# Substitutions in a nanobody modelled against a PemK/MazF family toxin

A tryptophan on the binder's CDR3 loop reaches in among aliphatic and aromatic side chains of the target, a type II toxin-antitoxin system PemK/MazF family toxin from Bacillota. The binder is a nanobody (VHH). All structures and effects described here come from computational prediction, and no binding has been measured.

Target sequence: MKYDVYGIYLINFKNNTGGELSGNHYAVVLTNIRKECKTFLVAPITSKKPGKKYRNGITINCLKYQQNPTNDKAFIMVDKIREVSKFRVYGDKQYDLDSDDIAKLKESMAKVLNLQ

Starting nanobody: EVQLVESGGGTVQPGGSLRLSCEVSGTIGSHPLMGWDRQAPGKQRELVATITSNGNTDYADSVKGRFAISRDKDKNTVYLEMNNLKPEDTAVYYCDVDWADPNSWDPEHSWGQGTQVTVSS

Co-folded model of the target and the binder:
């Protein structure tokens, strides 16, 4: 099954313990090097809440993607990049990140991974 | 508003069977993830079984081979068939659902009030 890099998909994170993400979450696909690989890397997305601090990622404008968003901004959590099984992805691609958000994401990943 | 109503709990002897049902009412979004948790007296709530919108199931090791989760796609109803019940299966069983909201990046959650299952001689 083929997934688009920088596509946003719904992913099942259930069965995580402690402070990890749980339940269905949107995430950005970051790698899909070979089709025969059963896993890939993703960055989870969360809505930004008033008064909460968000570090090590990028802020995106929800109205670029959602029709009637409950929050104005969302956060792609670069410090929460993780490997997931492709089996945990279900449903079709929901969005493609636009070119401006891709550029911001690449810059953030370079910073978080000490590639600058 | 989403509501979950569990039924089918009760008292059985070891080796017995029960079928739990959970009806989900209200409007849920795409790709619901449905499941059952349980909480025994003095213990933490634990995951028992899950079923995805595309029918993939997963089970806790303690119930694998004895319990079966299924859903009726048309009715938004999830079931838990419990066979060969043991005293350690005694707990309150909670139905839960997570779903995607196209206007939020985070999942929506709902769970029921629970149904008691008691396995005793």
């Amino acid at each position: 099954m083929k997934y688009d890099v920088y596509g946003i998909y719904l992913i099942n994170f259930k069965n995580n313990t402690g402070g990890e993400l749980s339940g269905n979450h949107y995430a950005v696909v970051l790698t899909n090097i070979r089709k025969e690989c059963k896993t890939f890397l993703v960055a989870p997305i969360t809505s930004k809440k008033p008064g909460k601090k968000y570090r090590n990622g990028i802020t995106i404008n929800c109205l670029k993607y959602q029709q009637n968003p409950t929050n104005d901004k969302a956060f792609i959590m670069v410090d929460k990049i993780r490997e997931v099984s492709k089996f945990r992805v279900y449903g079709d691609k929901q969005y493609d990140l636009d070119s401006d958000d891709i550029a911001k994401l690449k810059e953030s990943m370079a910073k978080v991974l000490n590639l600058q | 508003e989403v509501q979950l109503v569990e039924s089918g709990g009760g008292t059985v002897q070891p080796g017995g069977s029960l079928r739990l049902s959970c009806e989900v009412s209200g409007t849920i979004g795409s790709h619901p993830l449905m499941g059952w948790d349980r909480q025994a007296p003095g213990k933490q709530r634990e995951l028992v079984a899950t079923i995805t919108s595309n029918g993939n199931t997963d089970y806790a090791d303690s119930v694998k081979g004895r319990f079966a989760i299924s859903r009726d796609k048309d009715k938004n109803t999830v079931y838990l068939e419990m066979n060969n019940l043991k005293p350690e299966d005694t707990a309150v069983y909670y139905c839960d659902v997570d779903w995607a909201d196209p206007n939020s990046w985070d999942p929506e959650h709902s769970w029921g009030q629970g149904t008691q299952v008691t396995v005793s001689s």

Numbering is sequential along each chain and follows no antibody scheme. All substitutions are in the binder, and each variant is built from and compared with the incumbent, the best design so far.

## Asparagine 103 to serine

With this substitution, predicted binding stays put. In CDR3, Asn103 packs against target Asn68 and Pro69 and hydrogen-bonds to the Asn68 backbone. Serine loses the Asn68 contacts but keeps Pro69 and the main-chain hydrogen bonds to target Thr70, which seem sufficient here. The starting design remains the incumbent.

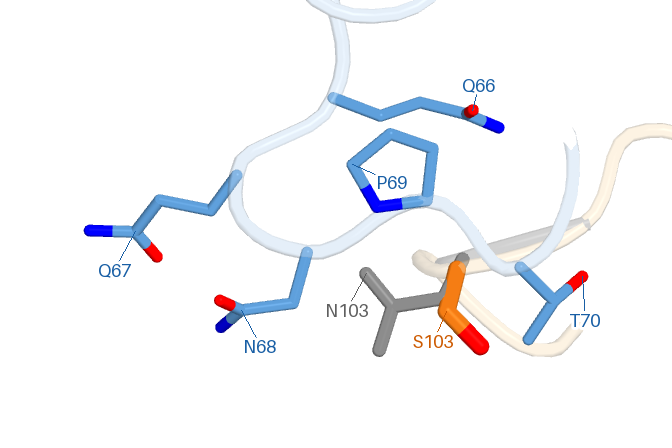
Asparagine 103 (gray) to serine (orange), with target Asn68, Pro69 and Thr70 in blue. Here and below, any dashes link polar atoms that lie close in one sampled model; some don't hold up in repeat predictions, and the text doesn't count them.

## Asparagine 56 to valine, asparagine 103 to glutamine, aspartate 106 to serine

Modelled binding comes out far weaker than the incumbent's, and no reliable pose emerges. Asn56 in CDR2 only grazes target Phe87, whereas Asp106 in CDR3 hydrogen-bonds to target Thr46 and the Ser47 backbone and forms a salt bridge with Lys49. Losing that carboxylate is a plausible cause, though the substitutions cannot be separated.

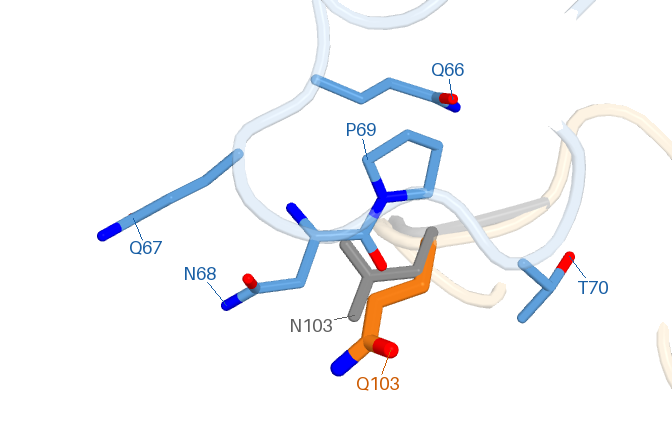
Asparagine 103 to glutamine beside target Asn68, Pro69 and Thr70.

## Proline 32 to serine, serine 104 to phenylalanine, aspartate 106 to tryptophan

Introducing these substitutions sharply lowers predicted affinity, leaving the binder without a dependable placement. Pro32 in CDR1 has no steady contact, while Ser104 lies close to target Tyr26, Ser47, Gln66 and Thr70. Replacing small polar residues with aromatic rings may crowd CDR3, besides removing the polar contacts of Asp106.

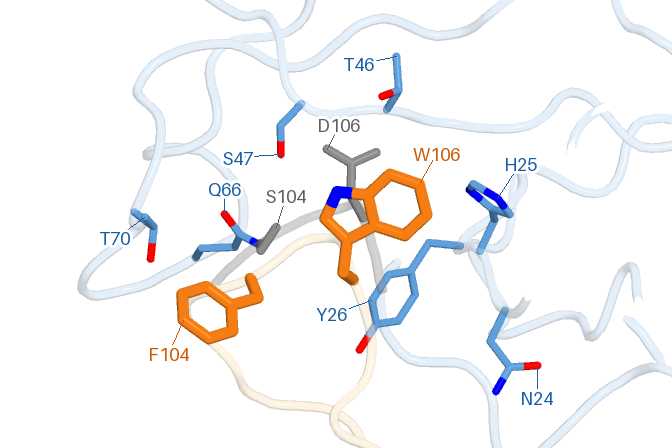
Aspartate 106 to tryptophan and serine 104 to phenylalanine near target Tyr26, Thr46, Ser47 and Gln66.

## Threonine 50 to asparagine, asparagine 103 to tyrosine, serine 104 to tryptophan

The computed effect on binding is a reduction, and the pose becomes uncertain. In the incumbent, Thr50 of CDR2 rests against target Lys14. The adjacent new rings could disturb the CDR3 backbone where it meets target Thr70, but no single substitution can be blamed.

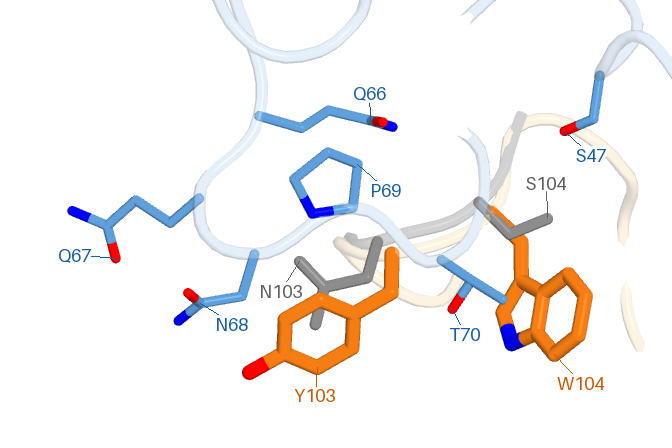
Asparagine 103 to tyrosine and serine 104 to tryptophan near target Gln66, Asn68 and Thr70.

## Histidine 31 to valine

This variant is expected to fall short of the incumbent in binding. His31 in CDR1 packs against target Leu10, Tyr90 and Gly91, and its backbone hydrogen-bonds to Asn24. Valine holds no steady contact. Binder Pro32 takes over Leu10 and Tyr90, but binder Leu33 leaves target Asn12 and Lys14, and binder Asp96 loses its Lys14 salt bridge. The flat imidazole apparently seats the loop better than a short, branched side chain.

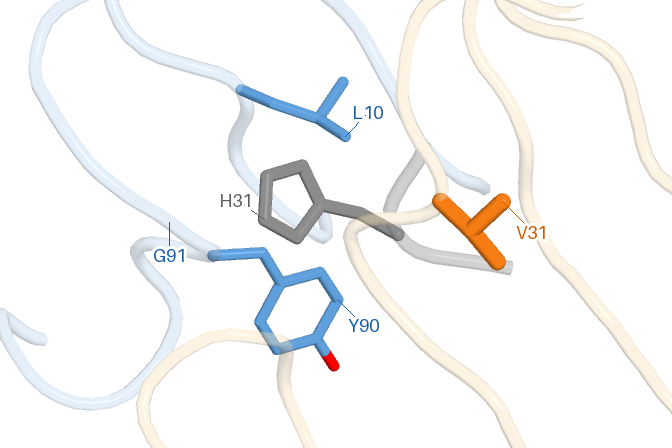
Histidine 31 to valine beside target Leu10, Tyr90 and Gly91.

## Serine 53 to leucine, aspartate 98 to alanine

Predicted binding goes down with this pair. In CDR2, leucine loses the light touch of Ser53 on target Tyr90. In CDR3, alanine exchanges a salt bridge with target Lys14 for packing on Tyr90, and binder Leu33 also slips off Lys14. The contacts do not show which substitution is responsible.

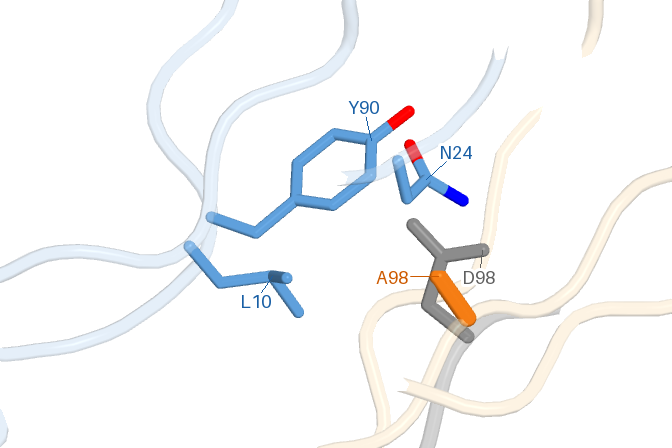
Aspartate 98 to alanine near target Leu10, Asn24 and Tyr90, with the old binder superposed on the new pose.

## Tryptophan 105 to threonine, aspartate 106 to arginine

Computed binding comes out much weaker, with no credible pose. Trp105 in CDR3 fills a pocket that includes target Ile8, Tyr26, Ile45, Ile60, Cys62, Tyr65, Ala74 and Tyr95, and hydrogen-bonds to Ser47 and Gln66. Threonine would leave much of it empty, while arginine would bring positive charge near target Lys49.

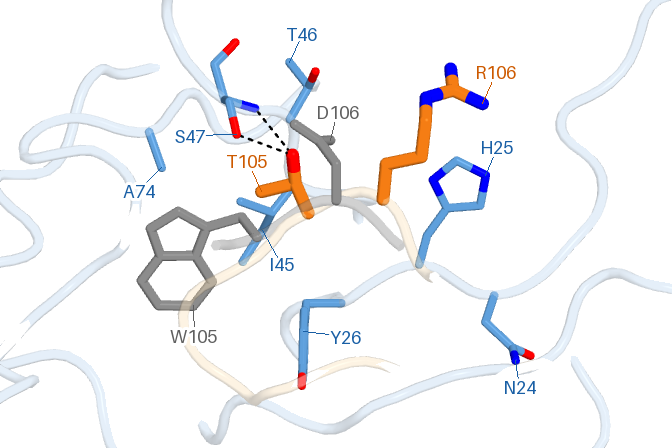
Tryptophan 105 to threonine and aspartate 106 to arginine among target Tyr26, Ile45, Thr46 and Ser47.

## Histidine 31 to glutamate, leucine 33 to proline, proline 107 to arginine

Together these greatly lower predicted affinity, and the binder finds no settled position. His31 and Leu33 provide the CDR1 packing, and Pro107 in CDR3 rests on target Asn24 and His25. A charge beside target Leu10 could be costly, as could altering the backbone freedom of both loops.

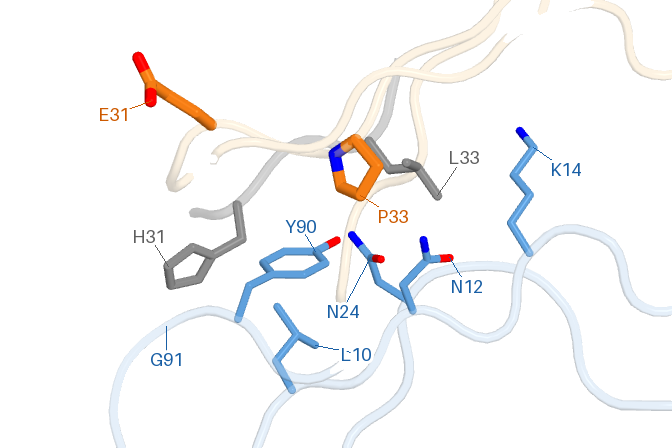
Histidine 31 to glutamate and leucine 33 to proline near target Leu10, Asn12 and Tyr90, with the variant superposed on the earlier pose.

## Leucine 33 to serine, asparagine 56 to leucine, aspartate 58 to glutamine

The modelled effect on binding is neutral. Ser33 trades packing on target Asn12 and Lys14 for a hydrogen bond to Tyr90. In CDR2, Leu56 packs against target Phe87, and Gln58 adds a hydrogen bond to Arg88. Gains and losses may cancel, and the incumbent stands.

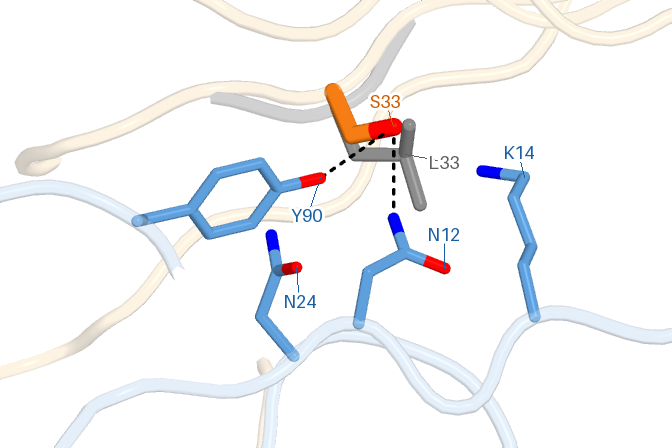
Leucine 33 to serine among target Asn12, Lys14 and Tyr90.

## Tryptophan 105 to tyrosine, aspartate 106 to leucine, proline 107 to glutamine

This variant is expected to bind far less well than the incumbent, and its placement is unresolved. Tyrosine is aromatic but differs from tryptophan in size and shape, and leucine cannot make the side-chain hydrogen bonds of aspartate. With the proline also gone, whether tyrosine alone could serve remains open.

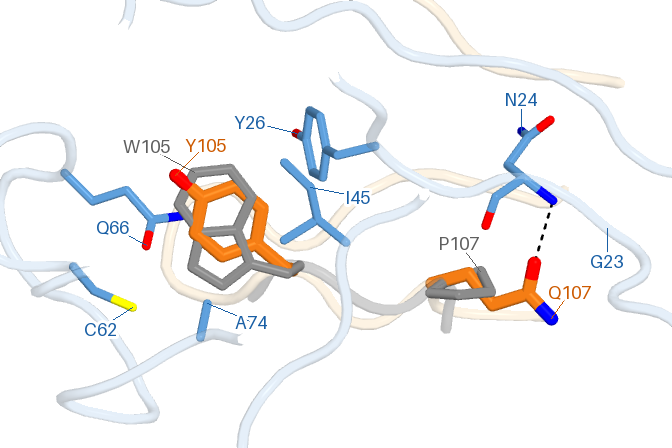
Tryptophan 105 to tyrosine and proline 107 to glutamine near target Asn24, Tyr26, Ile45 and Gln66.

## Tryptophan 105 to asparagine

Predicted binding drops steeply, and no trustworthy pose remains. This lone substitution isolates the importance of Trp105. A small polar amide presumably cannot replace the broad indole surface in the target's largely hydrophobic pocket.

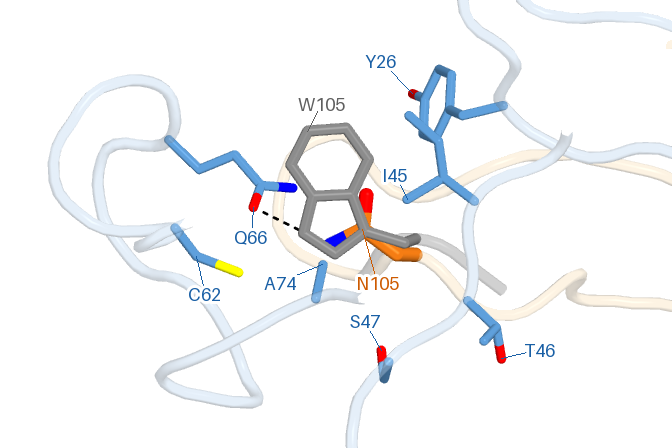
Tryptophan 105 to asparagine among target Tyr26, Ile45, Cys62 and Ala74.

## Asparagine 103 to arginine, histidine 109 to glutamate

Modelled binding comes out stronger, and this variant becomes the incumbent. Arg103 keeps the packing on target Asn68 and Pro69 and the backbone bonds to Thr70, but loses the Asn68 hydrogen bond. CDR3 position 109 has no steady contact before or after. These contacts do not explain the gain or assign it to either substitution.

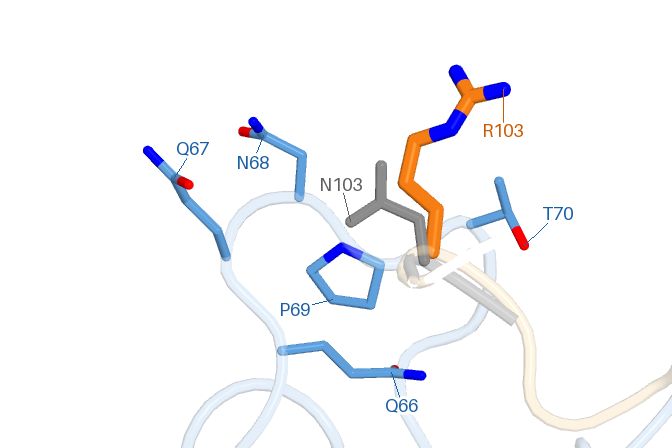
Asparagine 103 to arginine beside target Asn68, Pro69 and Thr70.

## Proline 102 to isoleucine, arginine 103 to serine

This pair lowers predicted affinity. Isoleucine loses the backbone hydrogen bond from Pro102 to target Gln66, and serine gives up packing on target Asn68 and Pro69. Binder Asp106 gains a hydrogen bond to target Ser47, apparently too little to compensate. The rigid proline may help shape CDR3, although it is not changed alone.

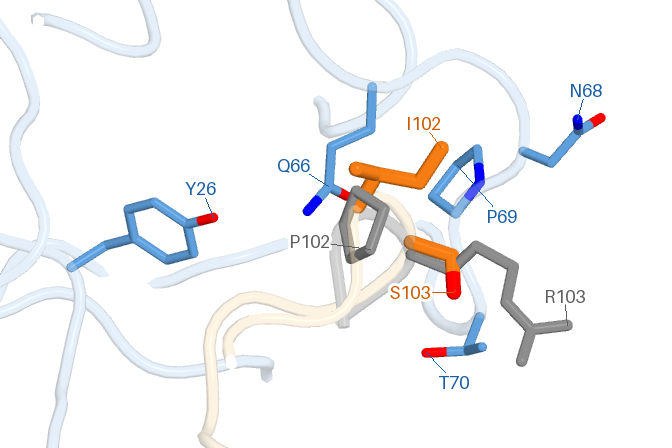
Arginine 103 to serine and proline 102 to isoleucine near target Gln66, Asn68 and Pro69.

## Leucine 33 to phenylalanine, serine 104 to phenylalanine

The computed effect is a large reduction in binding, without a convincing pose. In the incumbent, Leu33 fits against target Asn12, Lys14, Gly23 and Asn24, and the Ser104 backbone hydrogen-bonds to target Gln66. Either site may lack room for a phenyl ring.

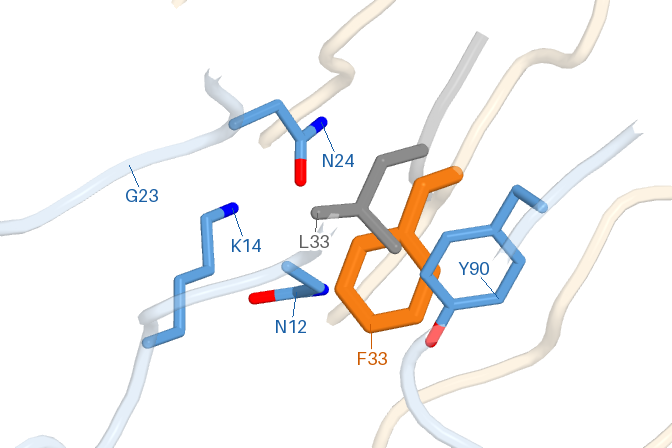
Leucine 33 to phenylalanine among target Asn12, Lys14, Gly23 and Asn24.

## Leucine 33 to phenylalanine, tryptophan 99 to leucine, serine 104 to leucine

This variant is expected to fall far below the incumbent in binding, and again cannot be placed reliably. Trp99 only brushes target Asn24, though it might support CDR3 internally. Phe33 and an enlarged residue 104 recur from the previous variant, making crowding a reasonable suspicion.

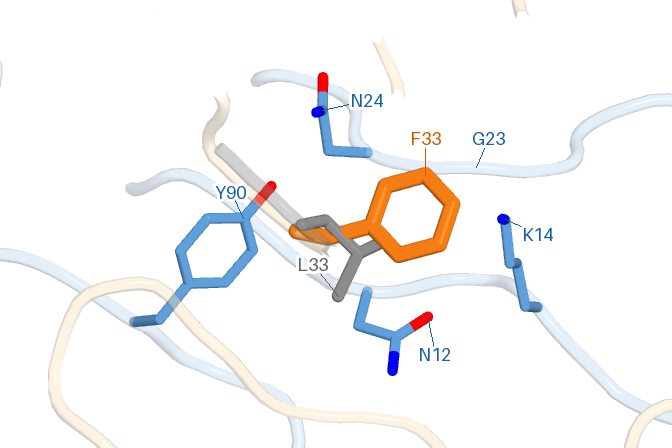
Leucine 33 to phenylalanine near target Asn12, Lys14 and Asn24, with the variant superposed on the earlier pose.

## Leucine 33 to glutamine, arginine 103 to tyrosine

Predicted binding falls sharply, and the pose is indeterminate. Glutamine puts a longer polar group where leucine packs, and tyrosine replaces a flexible chain with a stiff ring beside target Asn68 and Pro69. Either could be responsible.

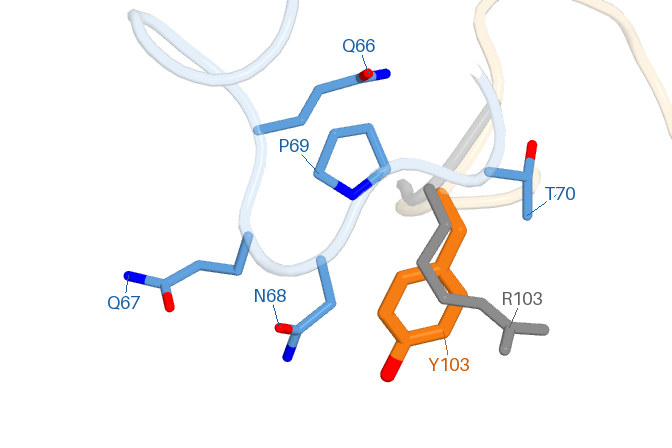
Arginine 103 to tyrosine beside target Asn68, Pro69 and Thr70.

## Serine 30 to lysine, proline 32 to tyrosine, threonine 52 to tyrosine

Modelled binding comes out far stronger, and all three substitutions are carried forward. In CDR2, Thr52 packs only on target Tyr90, whereas tyrosine spreads across Asn12, Phe87, Arg88 and Tyr90 and hydrogen-bonds to Asn12. Binder framework Arg45 also engages target Gly18 and Gly19. In CDR1, Lys30 makes no steady contact and Tyr32 merely skims Tyr90. Tyr52 is thus the likeliest contributor, although it is not tested alone.

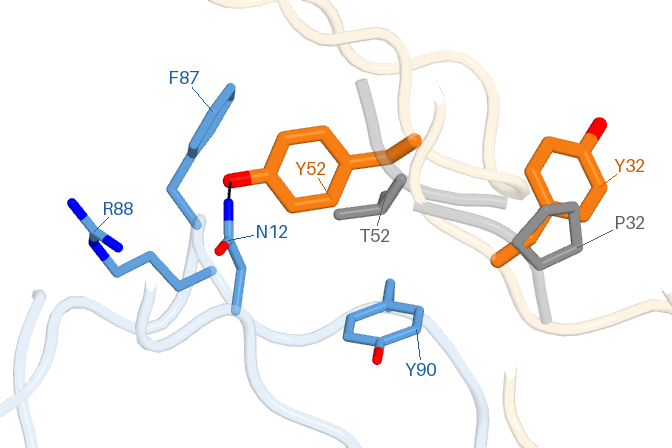
Threonine 52 to tyrosine and proline 32 to tyrosine near target Asn12, Phe87, Arg88 and Tyr90.

## Leucine 33 to histidine

Introducing histidine greatly lowers predicted affinity. It keeps leucine's packing on target Asn12 and Tyr90 and adds a hydrogen bond to Asn24. However, binder Tyr52 loses target Phe87, and binder Arg45 loses target Gly18 and Gly19. The ring may shift the nanobody, so that a local gain costs contacts elsewhere.

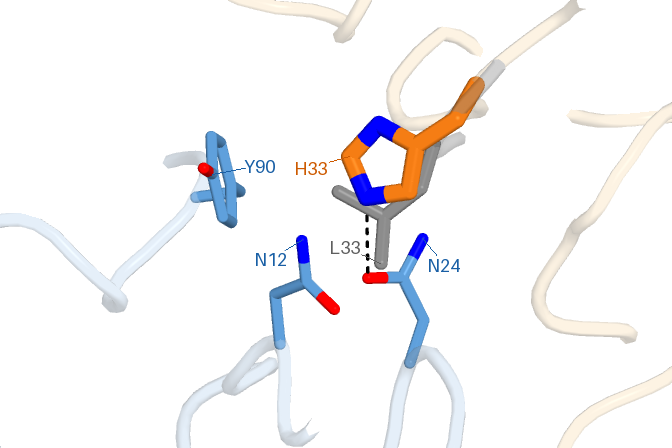
Leucine 33 to histidine among target Asn12, Asn24 and Tyr90.

## Aspartate 98 to serine

The computed effect on binding is an improvement, and the substitution is kept. Serine gives up the salt bridge to target Lys14 and most contact with Leu21, while binder Ser53 gains a hydrogen bond to the target Tyr90 backbone. Binder Asp96 still pairs with Lys14, so a neighbouring carboxylate may be unnecessary and costly to desolvate.

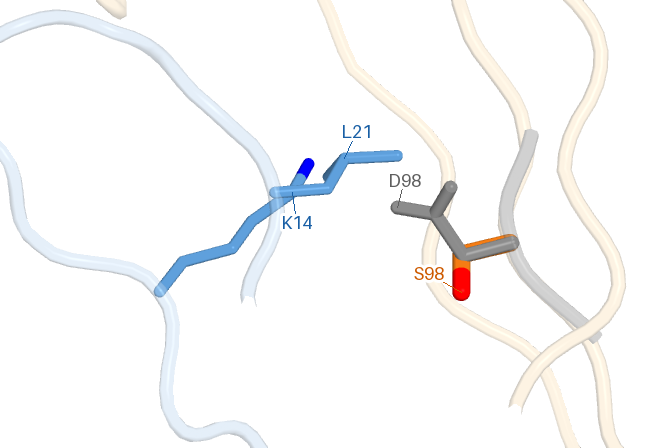
Aspartate 98 to serine beside target Lys14 and Leu21.

## The resulting design

The best design overall carries Lys30, Tyr32, Tyr52, Ser98, Arg103 and Glu109. It is predicted to bind far better than the start, with a confidently modelled interface.

Final nanobody: EVQLVESGGGTVQPGGSLRLSCEVSGTIGKHYLMGWDRQAPGKQRELVATIYSNGNTDYADSVKGRFAISRDKDKNTVYLEMNNLKPEDTAVYYCDVSWADPRSWDPEESWGQGTQVTVSS

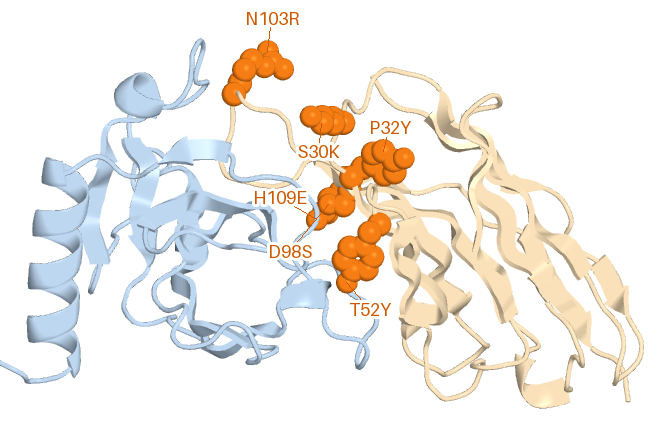
The final complex, with the target pale blue, the binder pale orange and side chains differing from the start as orange spheres.

## What the target asks of a binder

The predictions favor tryptophan at binder position 105, filling the pocket around target Tyr26, Ile45 and Cys62. Around it they favor Pro102, a small residue at 104, Asp106 against target Thr46 and Ser47, and Pro107, although these are only changed in combination. Position 103 bonds to target Thr70 through its backbone and accommodates asparagine, serine or arginine.

On the patch around target Tyr90, they favor His31, Leu33 and a tyrosine at 52 that both packs and hydrogen-bonds. Near target Lys14, Asp96 holds the salt bridge, and serine is preferred to aspartate at 98.

The predictions argue against shrinking Trp105, valine at 31 and histidine at 33. Less certainly, they disfavor phenylalanine at 33, tyrosine at 103, bulk at 104 and removal of the carboxylate at 106.